# Designing a nanobody against a CMP/dCMP-type deaminase domain

The target is a protein containing a CMP/dCMP-type deaminase domain, and the sequence used may cover only that domain. The binding site combines the edge of a β-sheet near its C-terminus with the start of its N-terminal helix.

Target sequence: MNLIRLAIRQAVRSQCRHRVGAVLAAGSRVVVASSNKYRNSPLIDHRNSTFHAEDAALRRARGAPVSMVFVARVNAACVPMLARPCPRCVDRLSQAGVLRAYYTAGPNTVEVLEIPPLRSRTGSA

Starting nanobody (VHH), 126 residues: EVQLVESGGGLVQPGGSLRLSCAASGRTSSINTMAWFRQAPGQEREFVAGIDLSIDINLYADSVRGRFTNSRDNSKNTLYLQMNSLRAEDTAVYYCAATTKRGIGDFPRASNYDYWGQGTLVTVSS

Computed backbone of the complex, before any changes:
Amino acid sequence: MNLIRLAIRQAVRSQCRHRVGAVLAAGSRVVVASSNKYRNSPLIDHRNSTFHAEDAALRRARGAPVSMVFVARVNAACVPMLARPCPRCVDRLSQAGVLRAYYTAGPNTVEVLEIPPLRSRTGSA
Amino acid sequence: EVQLVESGGGLVQPGGSLRLSCAASGRTSSINTMAWFRQAPGQEREFVAGIDLSIDINLYADSVRGRFTNSRDNSKNTLYLQMNSLRAEDTAVYYCAATTKRGIGDFPRASNYDYWGQGTLVTVSS
């Protein structure tokens, strides 16, 4: 199964201004598929907030082992666009043991980010 | 059997451009994925770029984003890698790789690729 396409389907389901989907996997097995979401009152809600799709997926994984993430963003016409994880999300993915992030970079383009493992703290075991 | 032959390597100055070619022959209709890997001295082989032929998606390592572009000539069963804005750290032997496996999930994993070319050397230096 092409897990980036699953992430795109999650992004298409998002109702947020920035429509993002994420899939966490252990090897080829899907652990979590999620989209960013916010709470809406479409008329008067002053507290529109979004969770990053990567962050939402990590929370739903509840510490299950994962090794890869697939991140997608789509525009209003549901066409894939750049979805590179921000540095904060990269840090959280690294802490969760994710070694690779695949993300949409255009309609037919995916980019792959290698995520180095976190270094042990000085003197750790 | 699938055979892959790379060409187009050479010496180029920083900021320059080079185009690599990978000619595939044999049972090429069974190929589902093609990729470029590179290996610098003393380092492990590293994924550079690939294409999933079944869904026509290009994949790029983040380190080459915006600089390297895949293209194909299906009439010649040839994959090209256009390399622009070359840097000293791009110096490596570049390998073309292919697999007949469907649904590989981890494109950067070299063990997913069944067929490999001989490699072509790219040197970026002043």
């Amino acid at each position: 199964m092409n897990l980036i396409r699953l992430a795109i389907r999650q992004a298409v389901r998002s109702q947020c201004r920035h429509r993002v989907g994420a899939v966490l996997a252990a090897g080829s097995r899907v652990v979590v598929a999620s989209s960013n979401k916010y709470r809406n009152s479409p008329l008067i809600d002053h507290r529109n907030s979004t969770f990053h799709a990567e962050d939402a997926a990590l929370r739903r994984a509840r510490g299950a082992p994962v090794s890869m993430v697939f991140v997608a963003r789509v525009n209003a016409a549901c066409v894939p666009m750049l979805a590179r994880p921000c540095p904060r999300c990269v840090d959280r993915l690294s802490q969760a043991g994710v070694l690779r992030a695949y993300y949409t970079a255009g309609p037919n383009t995916v980019e792959v980010l290698e995520i180095p493992p976190l270094r042990s703290r000085t003197g750790s075991a | 059997e699938v055979q892959l032959v790379e060409s187009g390597g050479g010496l180029v100055q920083p900021g320059g451009s080079l185009r690599l070619s990978c000619a595939a022959s044999g049972r090429t209709s069974s190929i589902n994925t093609m990729a470029w890997f590179r290996q610098a001295p003393g380092q492990e082989r590293e994924f550079v770029a690939g294409i999933d032929l079944s869904i026509d998606i290009n994949l790029y390592a983040d380190s080459v984003r915006g600089r390297f572009t895949n293209s194909r000539d299906n009439s010649k069963n040839t994959l090209y890698l256009q390399m622009n804005s070359l840097r000293a750290e791009d110096t490596a032997v570049y390998y073309c790789a292919a697999t007949t496996k469907r649904g590989i999930g981890d494109f950067p994993r070299a063990s997913n690729y069944d067929y490999w070319g001989q490699g072509t050397l790219v040197t970026v230096s002043s």

Residues are numbered sequentially along each chain, without an antibody numbering scheme. Every structure and binding outcome here is computed rather than measured.

The nanobody approaches the site with CDR2, the framework just after it, and CDR3. Each mutant is built on, and compared with, the best design so far, called the template. Residues belong to the nanobody unless marked as the target's.

## 1. N58I

Is the N58I mutant predicted to improve on the template for binding the target?

No, it is on par, and the change is not kept. In CDR2, N58 forms backbone-to-backbone hydrogen bonds with target N108 and V110, and I58 does the same. Main-chain pairing probably explains why the side chain matters so little.

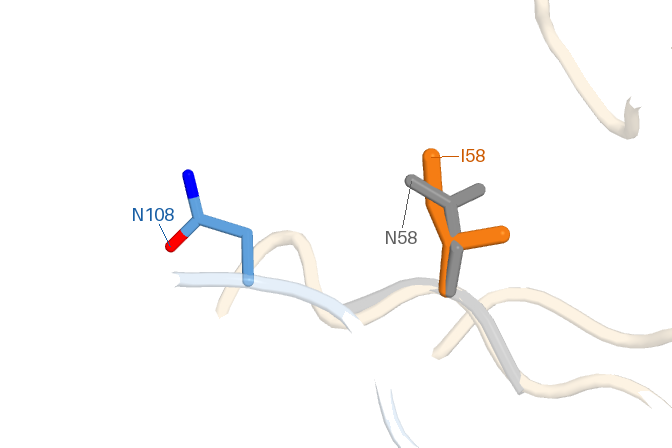
N58I is shown beside target N108, with the old side chain in gray, the new one in orange and the target in blue. Only one of the repeated predictions is pictured each time, with dashes for its possible hydrogen bonds; the discussion ignores those that don't recur across predictions.

## 2. D106I

What does D106I do to predicted affinity for the target?

It reduces it, so the template stands. D106, in CDR3, forms a salt bridge with target R100, hydrogen-bonds to target Y102 and rests against target M68. Isoleucine can make neither polar interaction and finds no lasting contact. I104 now meets target V110, but D62 leaves target L113 and F107 loses its backbone hydrogen bond to target Y102.

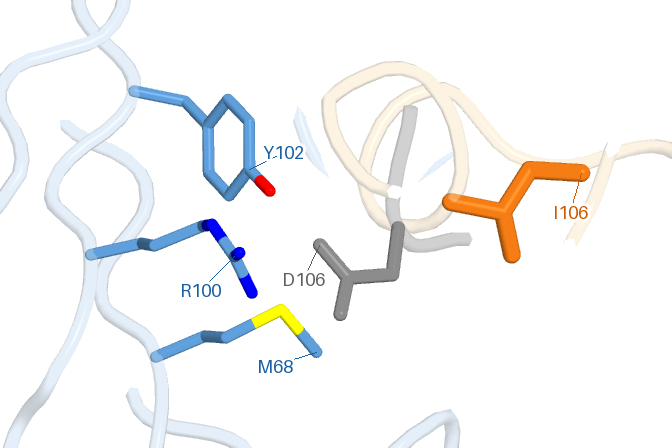
D106I is shown with target M68, R100 and Y102.

## 3. D106M

Does the D106M mutant gain or lose affinity in the model?

It loses affinity and is set aside. Methionine keeps none of the aspartate's contacts, and the nanobody shifts. D56 and N58 gain hydrogen bonds to target N108, and R65 gains a salt bridge with target E111. However, framework Y60 loses its backbone pairing with target V110 and V112, and D62 its salt bridge with target R84. Both hydrophobic replacements suggest that the carboxylate at 106 helps anchor the pose.

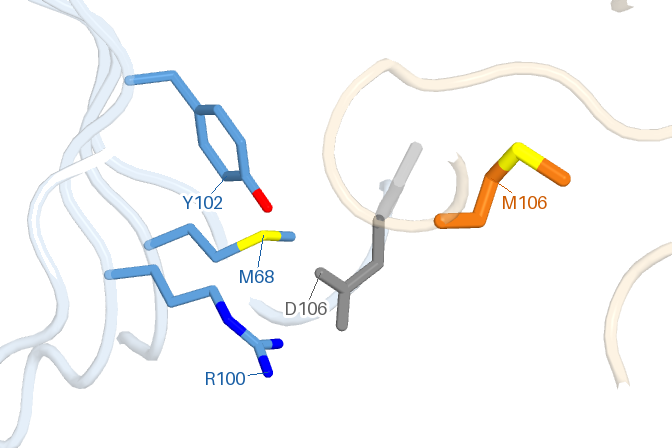
D106M is shown with target M68, R100 and Y102.

## 4. T33L+P108A

Is T33L+P108A expected to be an improvement on the template?

No, it is a large step backward, and neither change is kept. T33, in CDR1, has no consistent contact with the target, while P108, in CDR3, lies against target R100 and Y102. The mutant cannot be placed reliably. Alanine may offer too little surface, or leucine may disturb the loops, but the two effects cannot be separated.

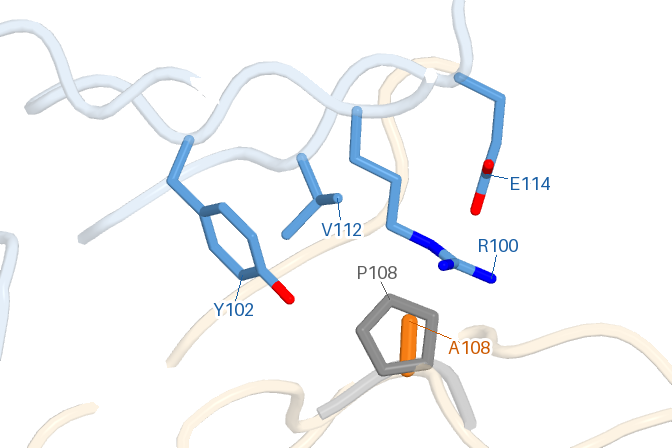
P108A is shown with target R100, Y102, V112 and E114, with the mutant laid onto the template's pose.

## 5. D52S+D56T

Is the D52S+D56T mutant a stronger or weaker predicted binder than the template?

It is much weaker and is dropped. In CDR2, D52 only grazes target N2 and D56 only grazes target N108, yet the mutant has no dependable binding mode. Such light contacts do not explain the loss. One or both aspartates may help shape the loop.

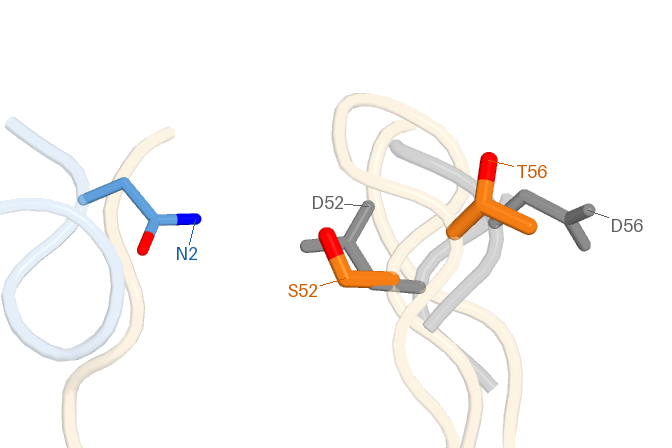
D52S+D56T is shown with target N2.

## 6. I57P

Does I57P strengthen modelled binding to the target?

No, binding gets far weaker, and I57 stays. This CDR2 isoleucine sits against target V110, and with proline the model settles on no clear complex. Proline shortens the hydrophobic reach and constrains the backbone beside the paired residue 58, either of which could matter.

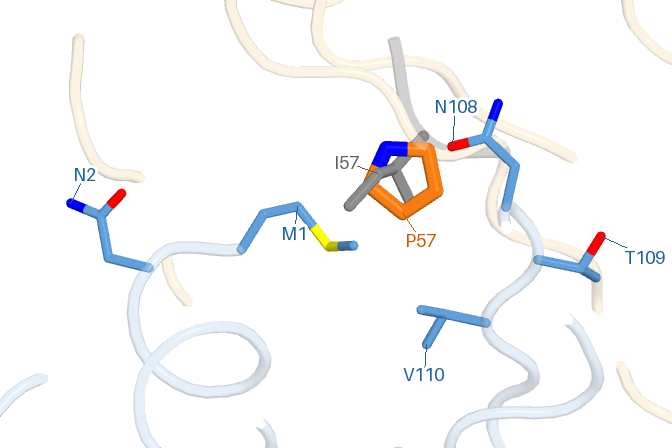
I57P is shown with target M1, N2, N108, T109 and V110.

## 7. I57V

Is the I57V mutant an improvement in predicted binding?

No, it is a large step backward and is discarded. Valine remains hydrophobic and β-branched, with just one carbon fewer, yet the pose again becomes uncertain. The fit against target V110 appears to need isoleucine's full length.

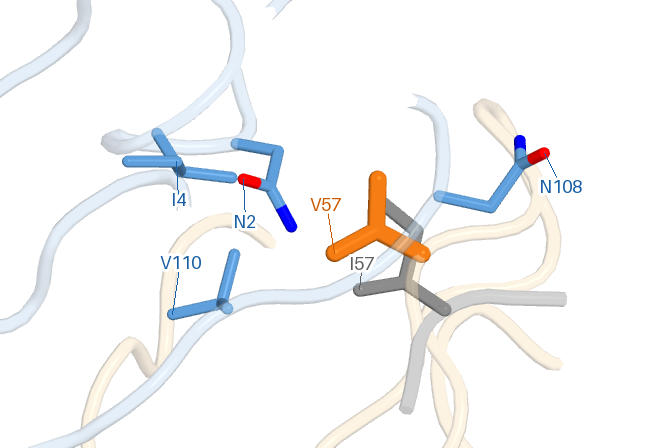
I57V is shown with target N2, I4, N108 and V110.

## 8. L59Y

What does L59Y do to computed affinity?

It raises it, and this mutant becomes the template. L59, in CDR2, touches target Y102 and V110. Tyrosine keeps these contacts and extends to target V112, while D52 gains a hydrogen bond to target N2. The broad ring plausibly covers this largely hydrophobic face of the sheet more fully.

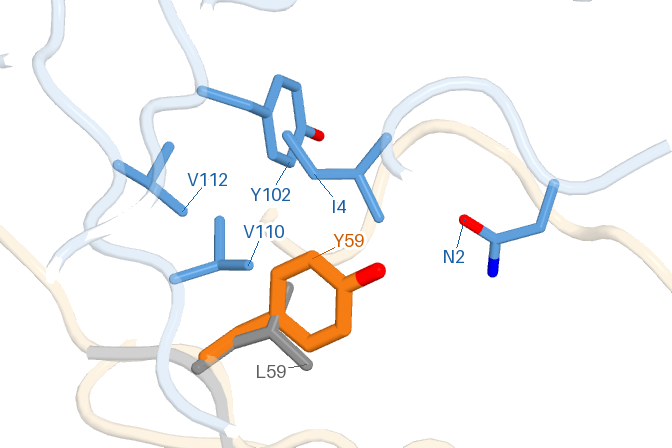
L59Y is shown with target N2, I4, Y102, V110 and V112.

## 9. I57R

Is the I57R mutant predicted to gain or lose affinity?

It loses a great deal, so the template is unchanged. With arginine replacing the isoleucine against target V110, no trustworthy pose emerges. A long, charged side chain seems poorly suited to this close nonpolar contact.

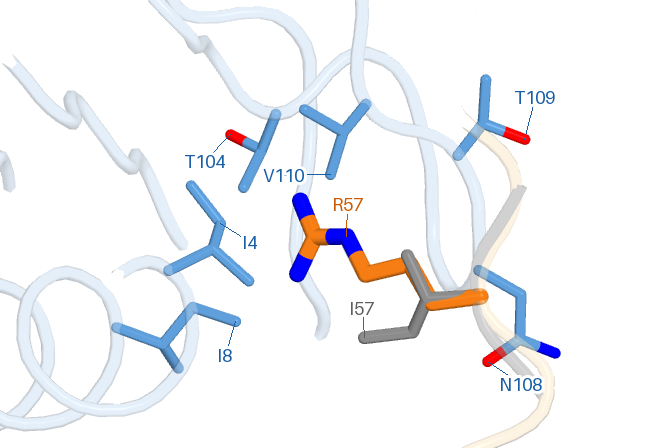
I57R is shown with target I4, I8, T104, N108, T109 and V110, with the mutant laid onto the template's pose.

## 10. I55V

Would the I55V mutant be expected to improve on the template?

No, it is roughly equal, and I55 stays. In CDR2, I55 leans on target N2 and R5, whereas valine reaches only target R5. The contact with target N2 apparently contributes little, so the shortening that is costly at 57 is tolerated here.

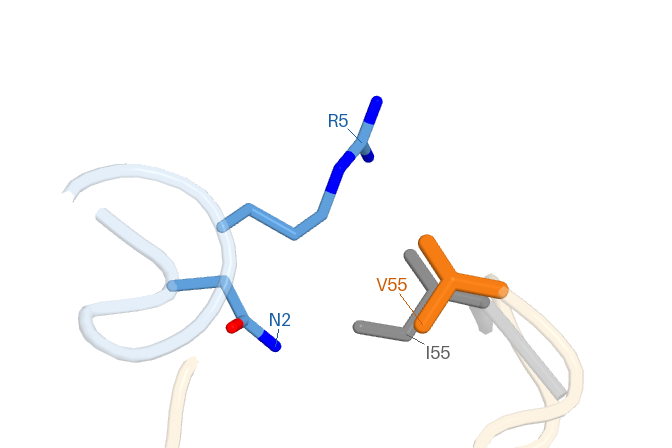
I55V is shown with target N2 and R5.

## 11. I57P

With Y59 in place, is the I57P mutant a stronger or weaker binder in the model?

It is far weaker and is again rejected. Proline touches target N108 instead of target V110. D52 and I55 both lose hold of target N2, and R109 comes near the like-charged target R100. Isoleucine's fit may therefore also position the rest of CDR2.

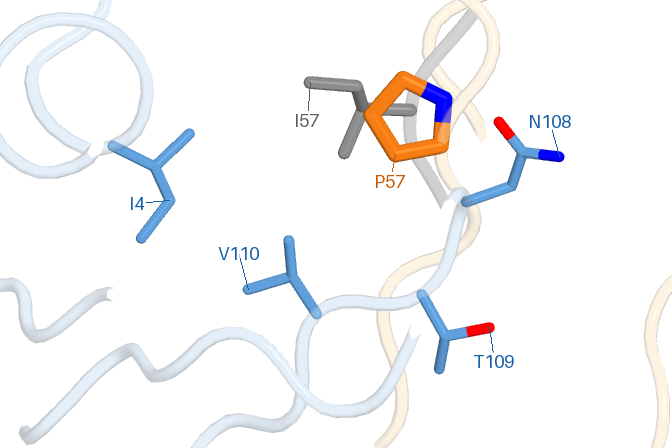
I57P is shown with target I4, N108, T109 and V110.

## 12. Y59K

Does Y59K strengthen predicted binding?

No, binding gets much weaker, and Y59 remains. The ring's contacts with target Y102, V110 and V112 give way to an unresolved pose. Lysine probably brings charge onto a patch better served by leucine or, better still, tyrosine.

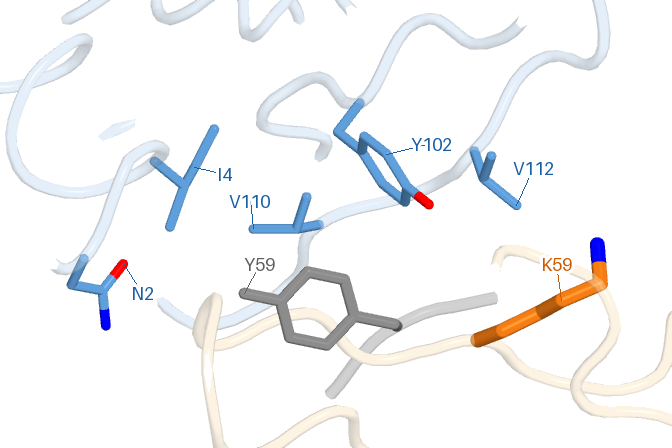
Y59K is shown with target N2, I4, Y102, V110 and V112.

## 13. I57N

Is the I57N mutant computed to be an improvement?

No, it is a large step backward and is not kept. Asparagine merely brushes target I4, N108 and V110, and D52 and I55 lose their contacts with target N2. Together with proline, valine and arginine, this suggests that position 57 needs both isoleucine's shape and its hydrophobicity.

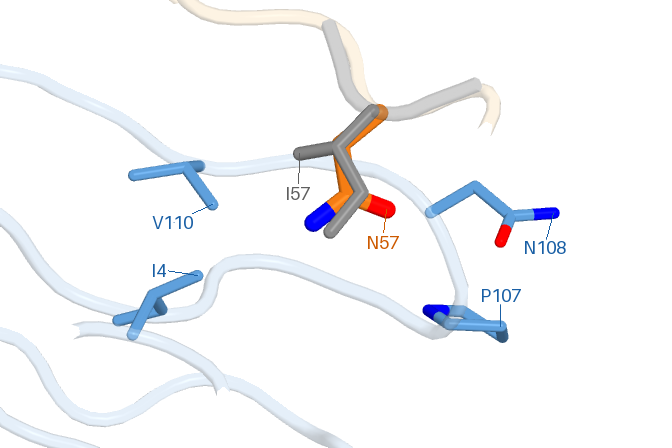
I57N is shown with target I4, P107, N108 and V110.

## 14. G105D+F107I

What does G105D+F107I do to predicted affinity?

It raises it, and both CDR3 changes enter the template. G105 only skims target M68, F70 and Y102. D105 lies against target L3 and F70, hydrogen-bonds to the backbone of target L3, and bonds through its own backbone to target Y102. I107 preserves F107's backbone hydrogen bond to target Y102.

Nearby, P108 gains contact with target V112, while D106 stops packing against target R100 but keeps the salt bridge. The aspartate's new bonds offer a plausible explanation, although neither change is tested alone.

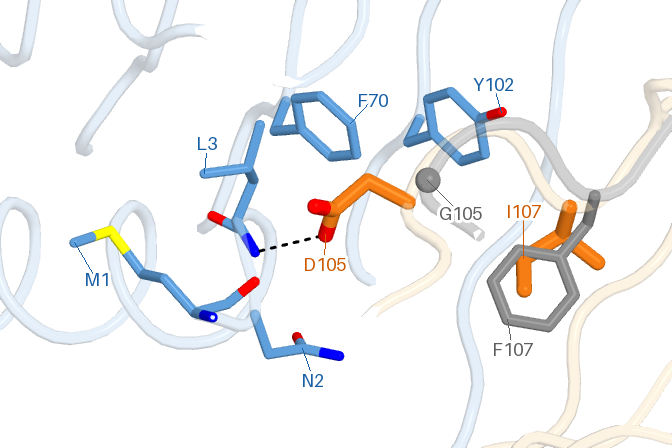
G105D+F107I is shown with target M1, N2, L3, F70 and Y102.

## 15. D56N

Does the D56N mutant gain or lose modelled affinity?

Neither: affinity is about conserved, and D56 stays. Both side chains only graze target N108, so the charge seems dispensable. This does not settle which change harms D52S+D56T, since threonine has a different shape.

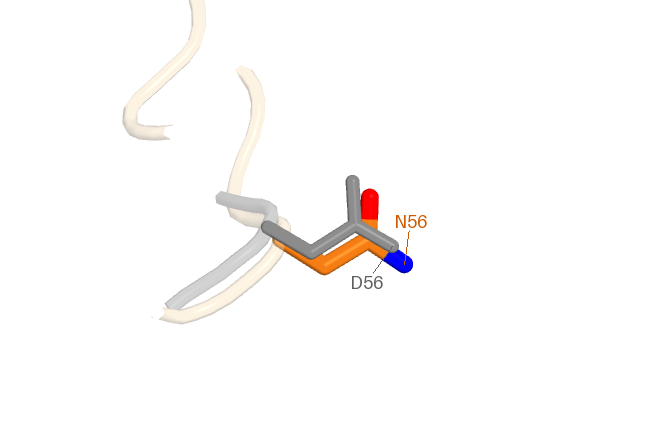
D56N is shown with no target residue close enough to be drawn.

## 16. N58S

Is the N58S mutant predicted to improve on the template?

No, it is roughly equal and is not adopted. Serine keeps the backbone hydrogen bonds with target N108 and V110, as isoleucine does. This supports the idea that position 58 works through its main chain.

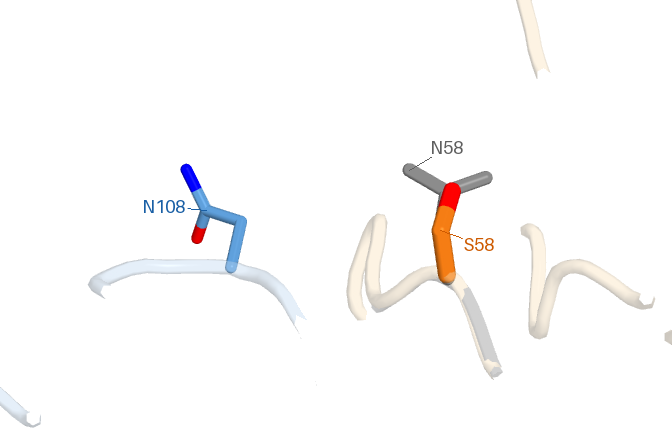
N58S is shown with target N108.

## 17. P108V

Is the P108V mutant a stronger or weaker predicted binder?

It is stronger and becomes the template. Valine keeps proline's contacts with target R100, Y102 and V112 and adds a backbone hydrogen bond to target Y102. D106 again packs against target R100, and I107 settles against target Y102. In exchange, Y59 loses contact with target V112, and D105 loses its backbone bond to target Y102.

The gain may come from supplying the backbone NH that proline lacks while preserving nonpolar bulk. Alanine also has that NH, but it is smaller and is tried only alongside T33L.

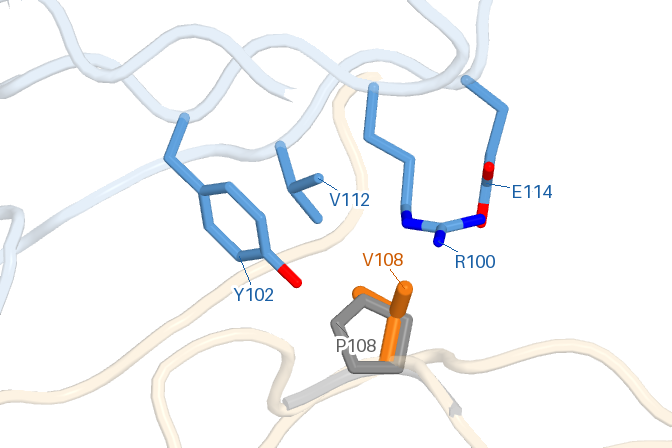
P108V is shown with target R100, Y102, V112 and E114.

## The final design and what the target wants

The best design carries L59Y+G105D+F107I+P108V. It is predicted to bind far better than the starting nanobody, with a confidently modelled interface.

Final sequence: EVQLVESGGGLVQPGGSLRLSCAASGRTSSINTMAWFRQAPGQEREFVAGIDLSIDINYYADSVRGRFTNSRDNSKNTLYLQMNSLRAEDTAVYYCAATTKRGIDDIVRASNYDYWGQGTLVTVSS

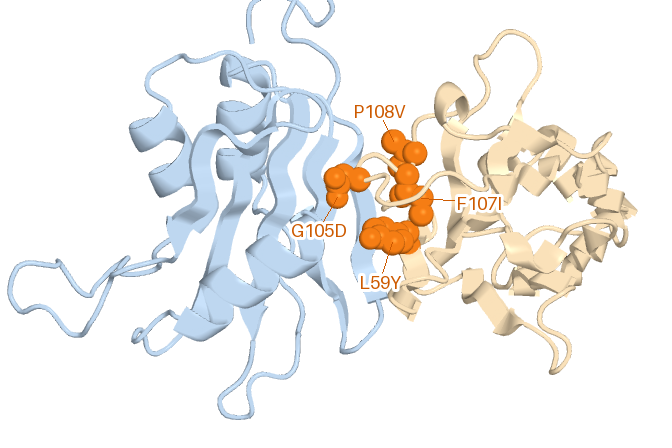
The final complex is shown with the target in pale blue, the nanobody in pale orange and the side chains that differ from the start as orange spheres.

The predictions favor backbone pairing from positions 58 and 60 to target N108, V110 and V112, supported by hydrophobic side chains: isoleucine at 57 against target V110, and tyrosine at 59 over target Y102 and V110. In the framework, F47 touches target V112 and D62 forms a salt bridge with target R84, though neither is varied.

In CDR3, they favor aspartate at 106 for target R100 and Y102, and valine at 108 for both packing and a backbone hydrogen bond. D105, reaching target L3, and I107, against target Y102, are favored as a pair.

Positions 55, 56 and 58 tolerate the single changes tried. The predictions argue against any tested replacement of I57, lysine at 59, hydrophobic replacements for D106, and the combinations T33L+P108A and D52S+D56T.